Substitutions in a minibinder against a bacterial carrier domain

The target, a carrier domain-containing protein from Actinomycetota: MANVDSSVDESVKEAVTEALALDDDEVTMESTLMNDLGAESIDLLDILFRIEKSTGVKIEASDLGDYIQGGIPDDEFSDDSEVITAKGAEHLAKIMPQLDPSDVEGSVKADEVIGLFTVQNLVDLVKSRANRAA

The starting binder, a 91-residue miniprotein: SPSRMERILRNFFKDYVETEEEPKRLFRFFQELAEYLIEKLRRTGEDTEEAYRMKMRKLEKIAEKNPAVREEYERKKEELERRWEEARRRN

Computed backbone of the complex, before any changes:
Amino acid sequence: MANVDSSVDESVKEAVTEALALDDDEVTMESTLMNDLGAESIDLLDILFRIEKSTGVKIEASDLGDYIQGGIPDDEFSDDSEVITAKGAEHLAKIMPQLDPSDVEGSVKADEVIGLFTVQNLVDLVKSRANRAA
Amino acid sequence: SPSRMERILRNFFKDYVETEEEPKRLFRFFQELAEYLIEKLRRTGEDTEEAYRMKMRKLEKIAEKNPAVREEYERKKEELERRWEEARRRN
């Protein structure tokens, strides 16, 4: 019997491959959902729906937003032009370890962050929600 | 009160769901990607078939859920498949 963490990995990868009509070998944990794999907002909704059906974990826009921003106040997370601050970048690098905070700070806008989200980042979010719901 | 990221993401999803034009914008996006992949095959010989098929399945899914683009999908499906096969034969 697979443990919860192993089952979540498989469920998320399957949700991604089915929603995007890809083969298993086209999707890696490091693939960005939007930039690499071509997901759009409708595809992200489809992926989240499939994850809810397979794992019981429901992720709404508020949950995704809270995860990405980490409770950091708006004006500390990004500046008046919505560009990510040093503090925001350090947080983002914690939940998205593939990012170098020095490449994010002053360079990435808040509305661009979702485009950097990988399959692994989504798996980690789902696991985080599953553990809290218990 | 919602955080900046929550407001951004609600807007990201809301714009898609709440406008009649969103299915047309998504359809055009995947149509243009399919056309790009046909042209890439034609010009370079690069095997783009799996990516092309994914974009065609996206067009189908959009048309299945959205009557506003269904007639255009039927026309474009035939046109794109003919162009794909032509590009494939030349390489």

The site is a mostly helical surface of the target, mixing nonpolar residues such as L44, L45, F49 and I114 with charged ones such as D43, D46, R50 and D66. All structures and outcomes here are model predictions, and none comes from an experiment.

Each candidate is built on the reference, the best design so far, and compared with it. The starting binder has no reliable modelled position on the target, so its residues have no contacts to report.

How is M54R, in a binder loop, predicted to fare against the reference? About equally. Exchanging methionine for a positively charged arginine leaves the binder's position unresolved, and the substitution is dropped.

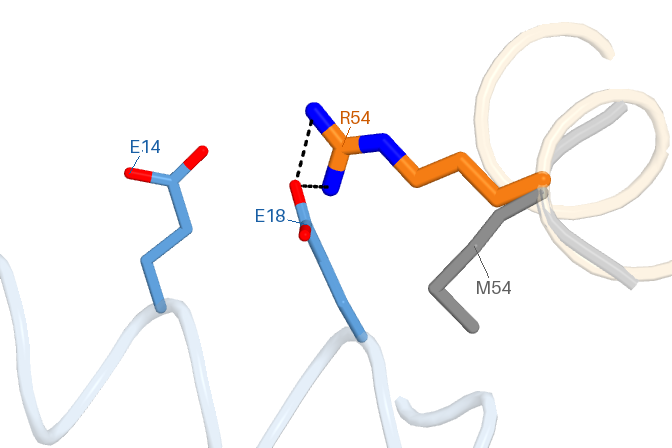
M54R near target E14 and E18, with the old binder laid onto the new pose; close-ups show old side chains in gray, new ones in orange and target residues in blue. Only one of the repeated predictions is pictured each time, with dashes for its possible hydrogen bonds; some don't hold up in repeat predictions, and the text doesn't count them.

Do I8P and L9M in the binder's first helix, with V17A and F29Q in loops, weaken predicted binding? Yes, they do. The binder still finds no dependable position. Proline may disrupt the helix, but the four substitutions cannot be judged separately.

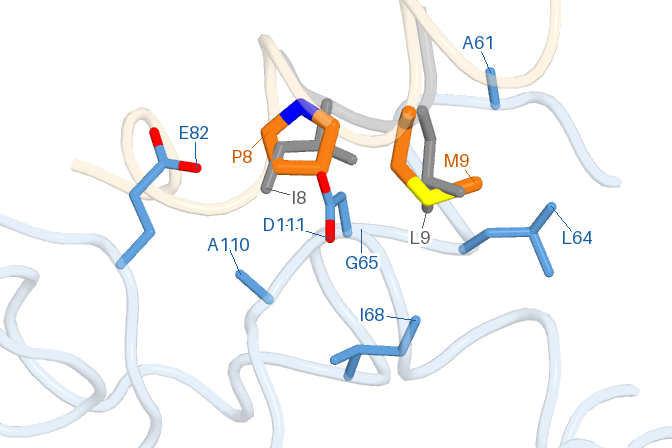
L9M and I8P, with target A61, L64, I68, A110 and D111.

Is F29Y, which adds a hydroxyl to a binder loop residue, a predicted improvement? No, it is on par. Y29 makes no lasting contact with the target, which may be why the hydroxyl matters little. The reference stays.

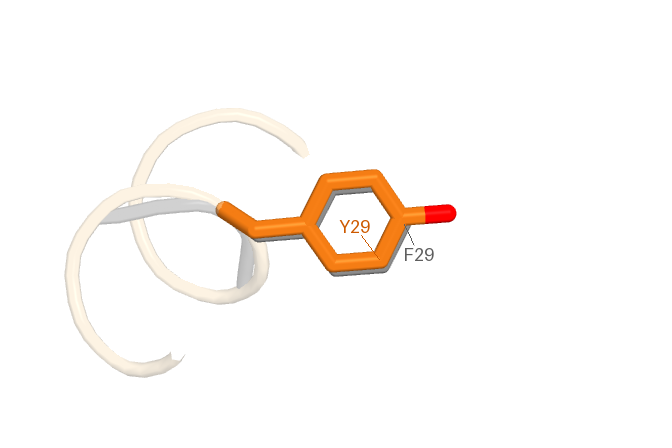
F29Y, with the old binder laid onto the new pose and no target residue near enough to draw.

How does the binder fare with S3N just before its first helix and E6N, L9F and F13L within it? It is predicted to fare worse. Two large nonpolar side chains change shape, but without a settled complex there are no contacts to explain the decline.

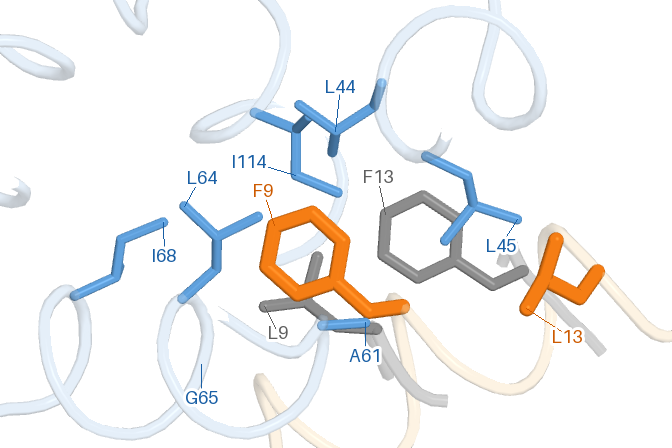
L9F and F13L, with target L44, L45, A61, L64 and I114.

Do E6Q in the first helix and T19D, A34V and R75E in loops make a weaker binder? Not weaker in the prediction, just equivalent. Binder Q6 rests against target S62 and G65 and hydrogen bonds to D66, while the other three have no persistent contact. A neutral side chain plausibly suits this acidic neighbor, but the set brings no net gain and is dropped.

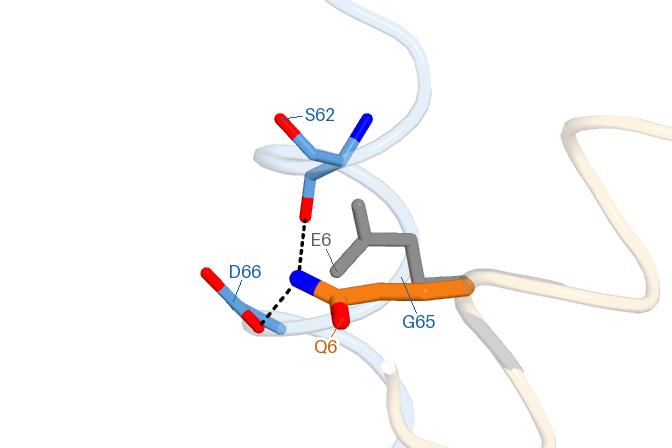
E6Q, with target S62, G65 and D66.

Is a candidate with E6F and F13Y in the first helix, and F29A and K58Q in loops, an improvement? No, it is a predicted step backward. Its placement remains uncertain, so no particular contact can be blamed.

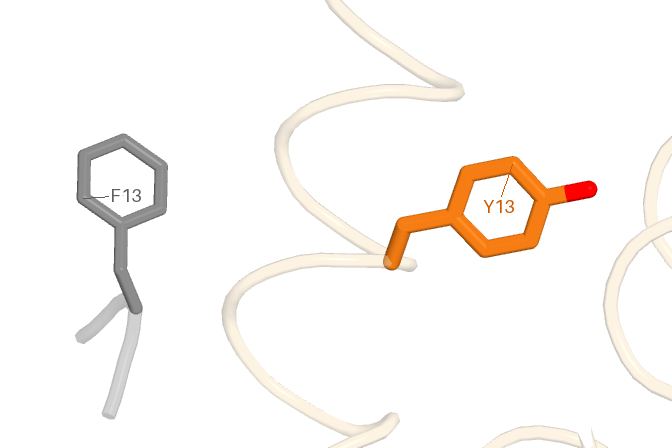
F13Y, with the old binder laid onto the new pose and no target residue within drawing range.

How do R4L, E6L and F13R in the first helix fare, together with K61A in a loop? The model expects them to fare worse. The helix trades two charged residues for leucines and an aromatic ring for a charge. With no clear pose, the cause stays open.

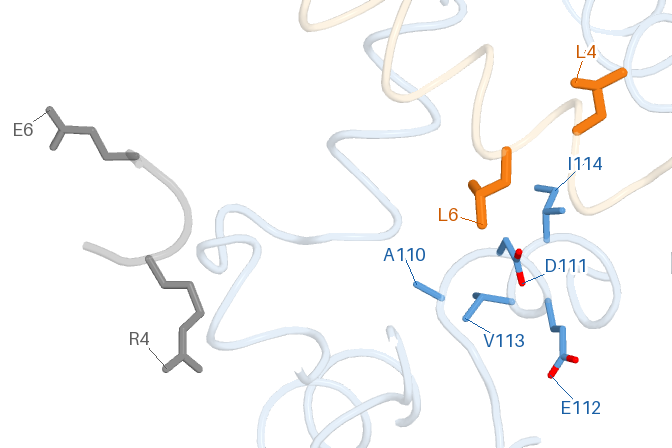
R4L and E6L near target A110, D111 and I114, with the old binder laid onto the new pose.

Does F13N alone, in the first helix, weaken predicted binding? Yes. The pose is still unresolved, but this time the loss belongs to one position. Asparagine is smaller, more polar and less suited to helices than phenylalanine, and any of these differences could matter.

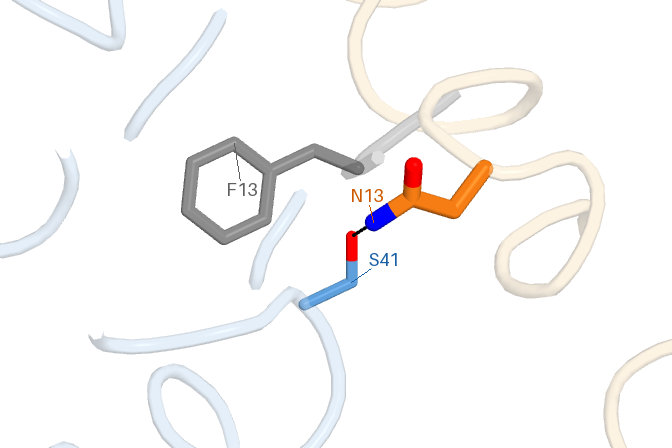
F13N near target S41, with the old binder laid onto the new pose.

Is the combination of L33Q, M54R and A68S, all in binder loops, an improvement? Yes, a predicted improvement, and all three carry into the new reference. The binder now has a defined position. Its Q33 grazes target A21, S68 has no regular partner, and R54 lies against target R50 despite their shared positive charge. These contacts do little to explain the gain. Since M54R alone was neutral, at least one of its companions seems necessary.

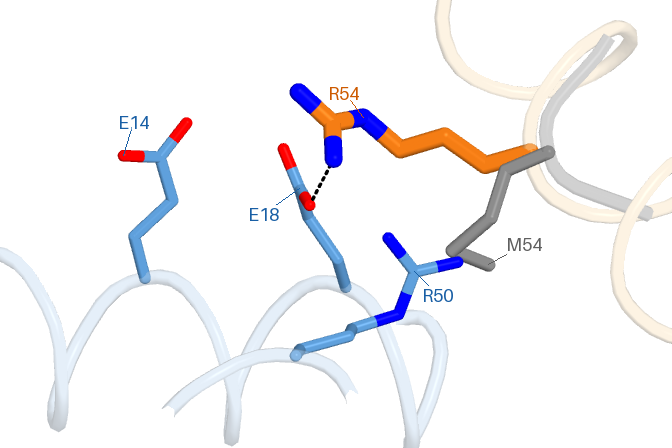
M54R with target E14, E18 and R50, the old binder laid onto the new pose.

In the reference, binder R7 forms a salt bridge with target D74, L9 touches target L64 and I114, and L26 touches target I42. How does a candidate with R7N, L9E and L26N fare? Far worse, in the prediction, and its defined position is lost. Removing a charge pair while making two nonpolar contacts polar is a likely cause, though each share is unknown.

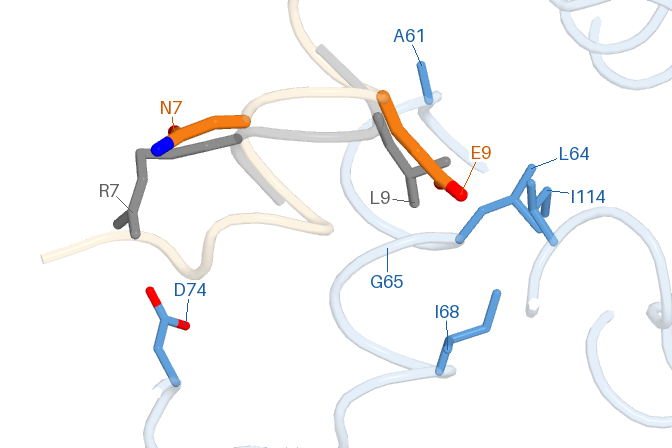
L9E and R7N, with target L64, I68, D74 and I114.

Binder F13 sits among target S41, L44, L45 and A61, and binder Y16 against target S41 and I42. Binder E50 is near the like charge of target E14, as binder R54 is near target R50. Do F13Y, Y16H, E50L and R54F weaken predicted binding? Yes, greatly, and the model can no longer place the binder. Any relief from repulsion may be outweighed by a hydroxyl in the nonpolar surroundings of position 13 and a smaller, more polar ring at 16.

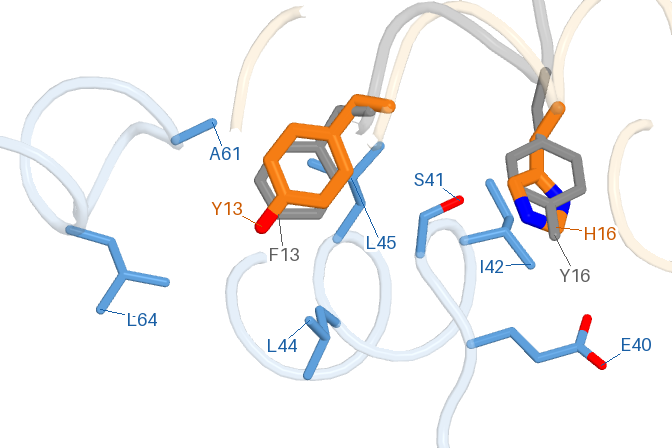
F13Y and Y16H, with target S41, I42, L44, L45 and A61.

Binder E6 touches target S62 and lies near the equally negative D66, while binder P23, Y36 and A51 have no consistent contacts. Is a candidate with E6S, P23A, Y36Q and A51M an improvement? Yes, the model favors it, and it becomes the reference with all four.

Binder S6 hydrogen bonds to target D66 and the backbone of S62. Binder M51 reaches target E18, Q36 brushes target A21, and A23 stays clear. Elsewhere, binder S3 gains a hydrogen bond to D66, and binder R10 meets target A61. Replacing repulsion with hydrogen bonding probably helps, but E6S is not isolated here, and the earlier set containing E6Q only tied.

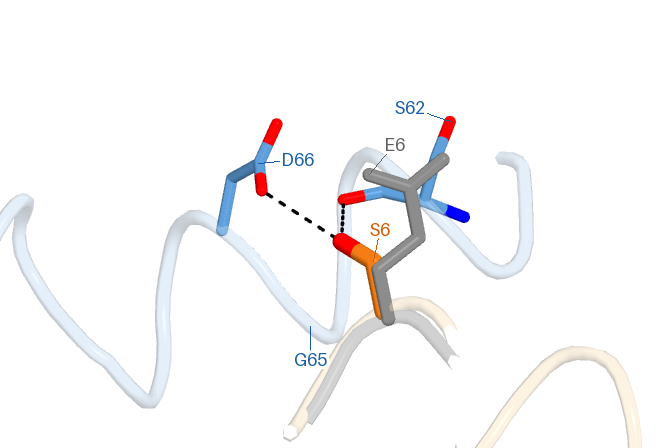
E6S, with target S62, G65 and D66.

Binder K55, in a loop, forms a salt bridge with target D46 but also sits near the positive target R50. How does K55Q fare? It is predicted to fare far better, and joins the reference. Q55 hydrogen bonds to both D46 and R50. An amide can donate to one and accept from the other, which likely suits this mixed pair better than a charge does.

Other contacts move too. Binder R25 now lies on target F49 and forms a salt bridge with E52, though close to the positive target K58. Binder R10, F29 and Q33 lose contacts with target A61, D43 and A19, respectively.

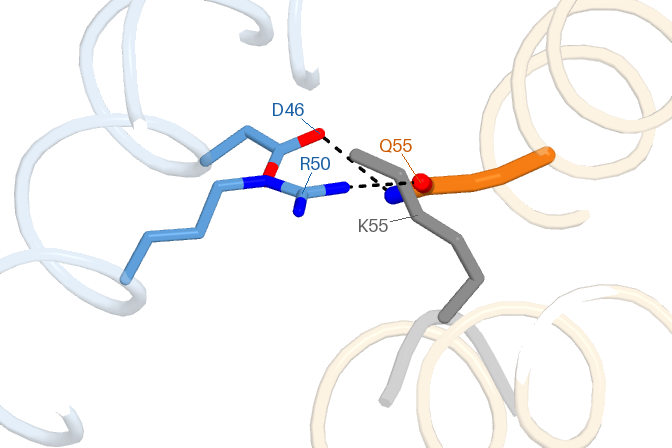
K55Q with target D46 and R50, the old binder laid onto the new pose.

Binder L9 and F13 cover the target's nonpolar patch around L64, R25 pairs with target E52, and F30 touches target I42 and D46. Do L9N, F13N, R25E and F30E make a weaker binder? Yes, a much weaker one by prediction, with no trustworthy pose. The set strips away nonpolar packing and puts acids where they would face E52 and D46. Any of these could hurt, and F13N was already unfavorable alone in the starting binder.

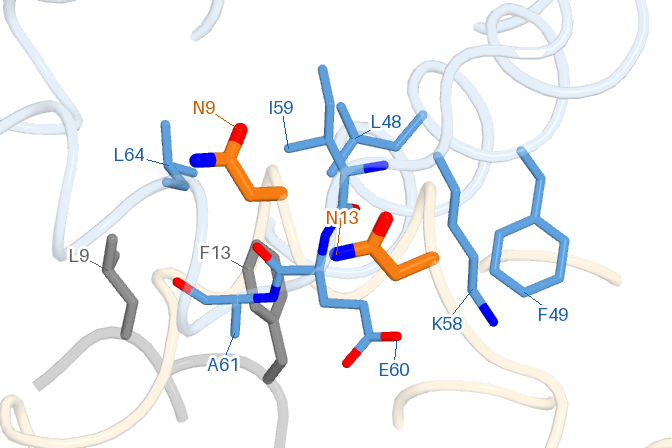
F13N and L9N with target F49, K58, A61 and L64, the variant laid onto the earlier design's pose.

Binder L9 touches target L64 and I114, Y16 touches target I42 and L45, and F29 touches target F49 and R50. Is a candidate with L9M, Y16D and F29Y an improvement? No, it is a large predicted step backward. M9 keeps the leucine's partners and adds target A61 and G65. However, D16 trades its partners for a hydrogen bond with target S41, and Y29 trades its own for one with the backbone of target A19. Binder R25 also loses F49 and E52. The lost packing probably outweighs the new bonds.

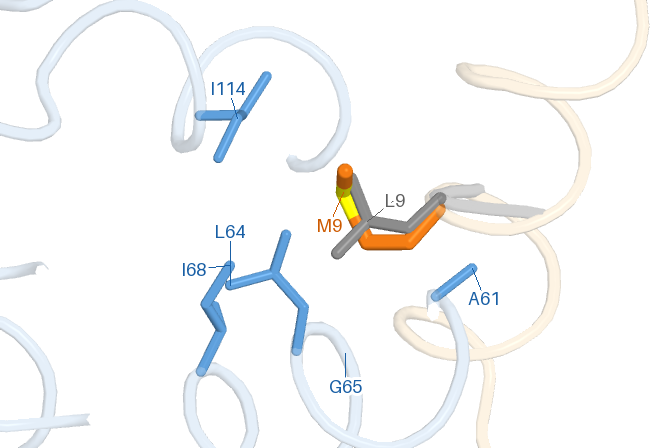
L9M, with target A61, L64, G65, I68 and I114.

Binder R4 hydrogen bonds to target Q69, D74 and S78, and F12 nestles among target M34, S41, L44 and I114. Binder M51 touches target E18 and A21, while binder K58 forms salt bridges with target D43 and D46. How do R4M, F12W, M51I and K58Y fare? They are predicted to fare far worse.

The binder shifts. M4 keeps its backbone bonds to Q69 and D74 but loses S78, W12 gives up I114 and meets target E40, and I51 loses touch. Y58 lies on target F49 without the salt bridges, and R25 loses its partners. Removing two positive side chains from acidic surroundings is a plausible contributor.

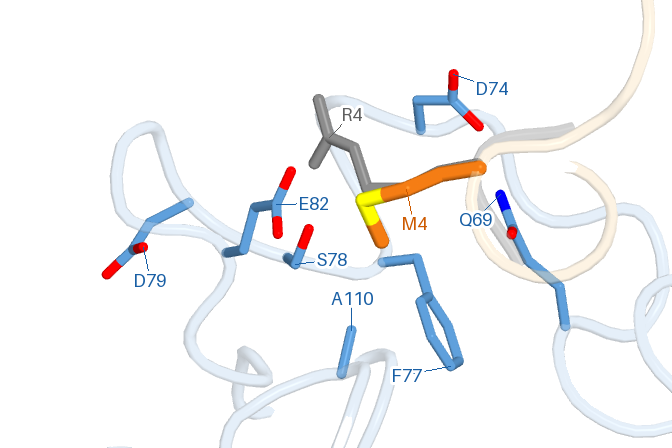
R4M, with target Q69, D74, F77, S78 and E82.

Does Y16D alone, replacing the binder ring that lies on target I42 and L45, weaken predicted binding? Yes, sharply. D16 hydrogen bonds to target S41 and the backbone of I42, and still touches both, but no longer reaches L45. Binder V17 also loses L45, and binder K61 loses its salt bridge with target E40. New hydrogen bonds apparently cannot replace the ring's coverage. This substitution could also account for much of the loss when it came with L9M and F29Y.

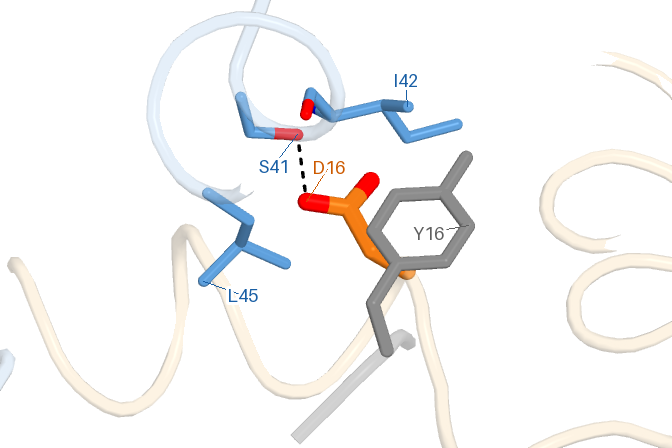
Y16D, with target S41, I42 and L45.

Binder F13 fits against target S41, L44, L45, A61 and L64. Is F13P an improvement? No, it is a large step backward in the model, and the binder's placement becomes uncertain. Proline removes the aromatic ring and a backbone hydrogen bond donor, so both packing and the helix probably suffer.

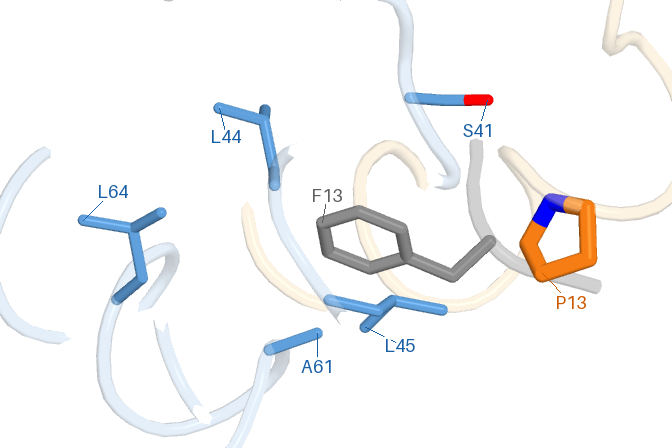
F13P, with target S41, L44, L45, A61 and L64.

The best design is the K55Q candidate, which also carries E6S, P23A, L33Q, Y36Q, A51M, M54R and A68S. It is predicted to bind far better than the start, with a confidently modelled interface.

Its sequence: SPSRMSRILRNFFKDYVETEEEAKRLFRFFQEQAEQLIEKLRRTGEDTEEMYRRQMRKLEKIAEKNPSVREEYERKKEELERRWEEARRRN

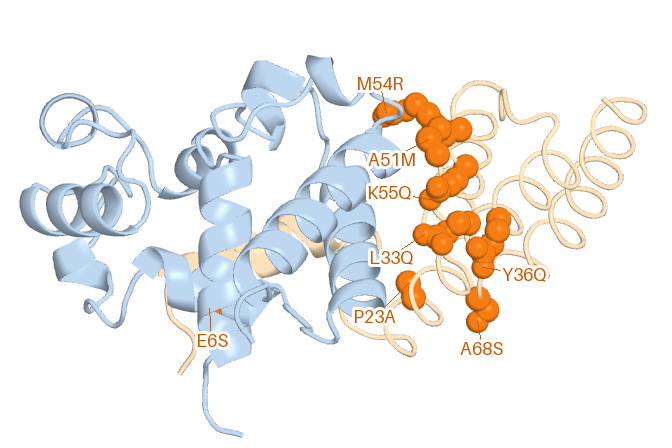
The final complex, with the target in pale blue, the binder in pale orange and side chains that differ from the start as orange spheres.

The predictions favor a nonpolar center, with binder M5, I8, L9, F12 and F13 covering the target surface around L44, L64, A110 and I114. Binder Y16, V17, L26, F29 and F30 extend that coverage over target I42, L45 and F49. The evidence is most direct for keeping the rings of F13 and Y16, since the other positions rest mainly on contacts and grouped substitutions.

Around that center, the predictions favor side chains matched to local charge. Positive binder residues face the target's acids: R4 and R7 at D74, R25 at E52, R54 at D43, K58 at D43 and D46, and K61 at E40. Neutral hydrogen bonders suit binder position 6, beside target D66, and especially position 55, between target D46 and R50. The predictions argue against proline in the first helix, acids facing the target's acids, and small polar residues in place of the central rings, even when they add hydrogen bonds.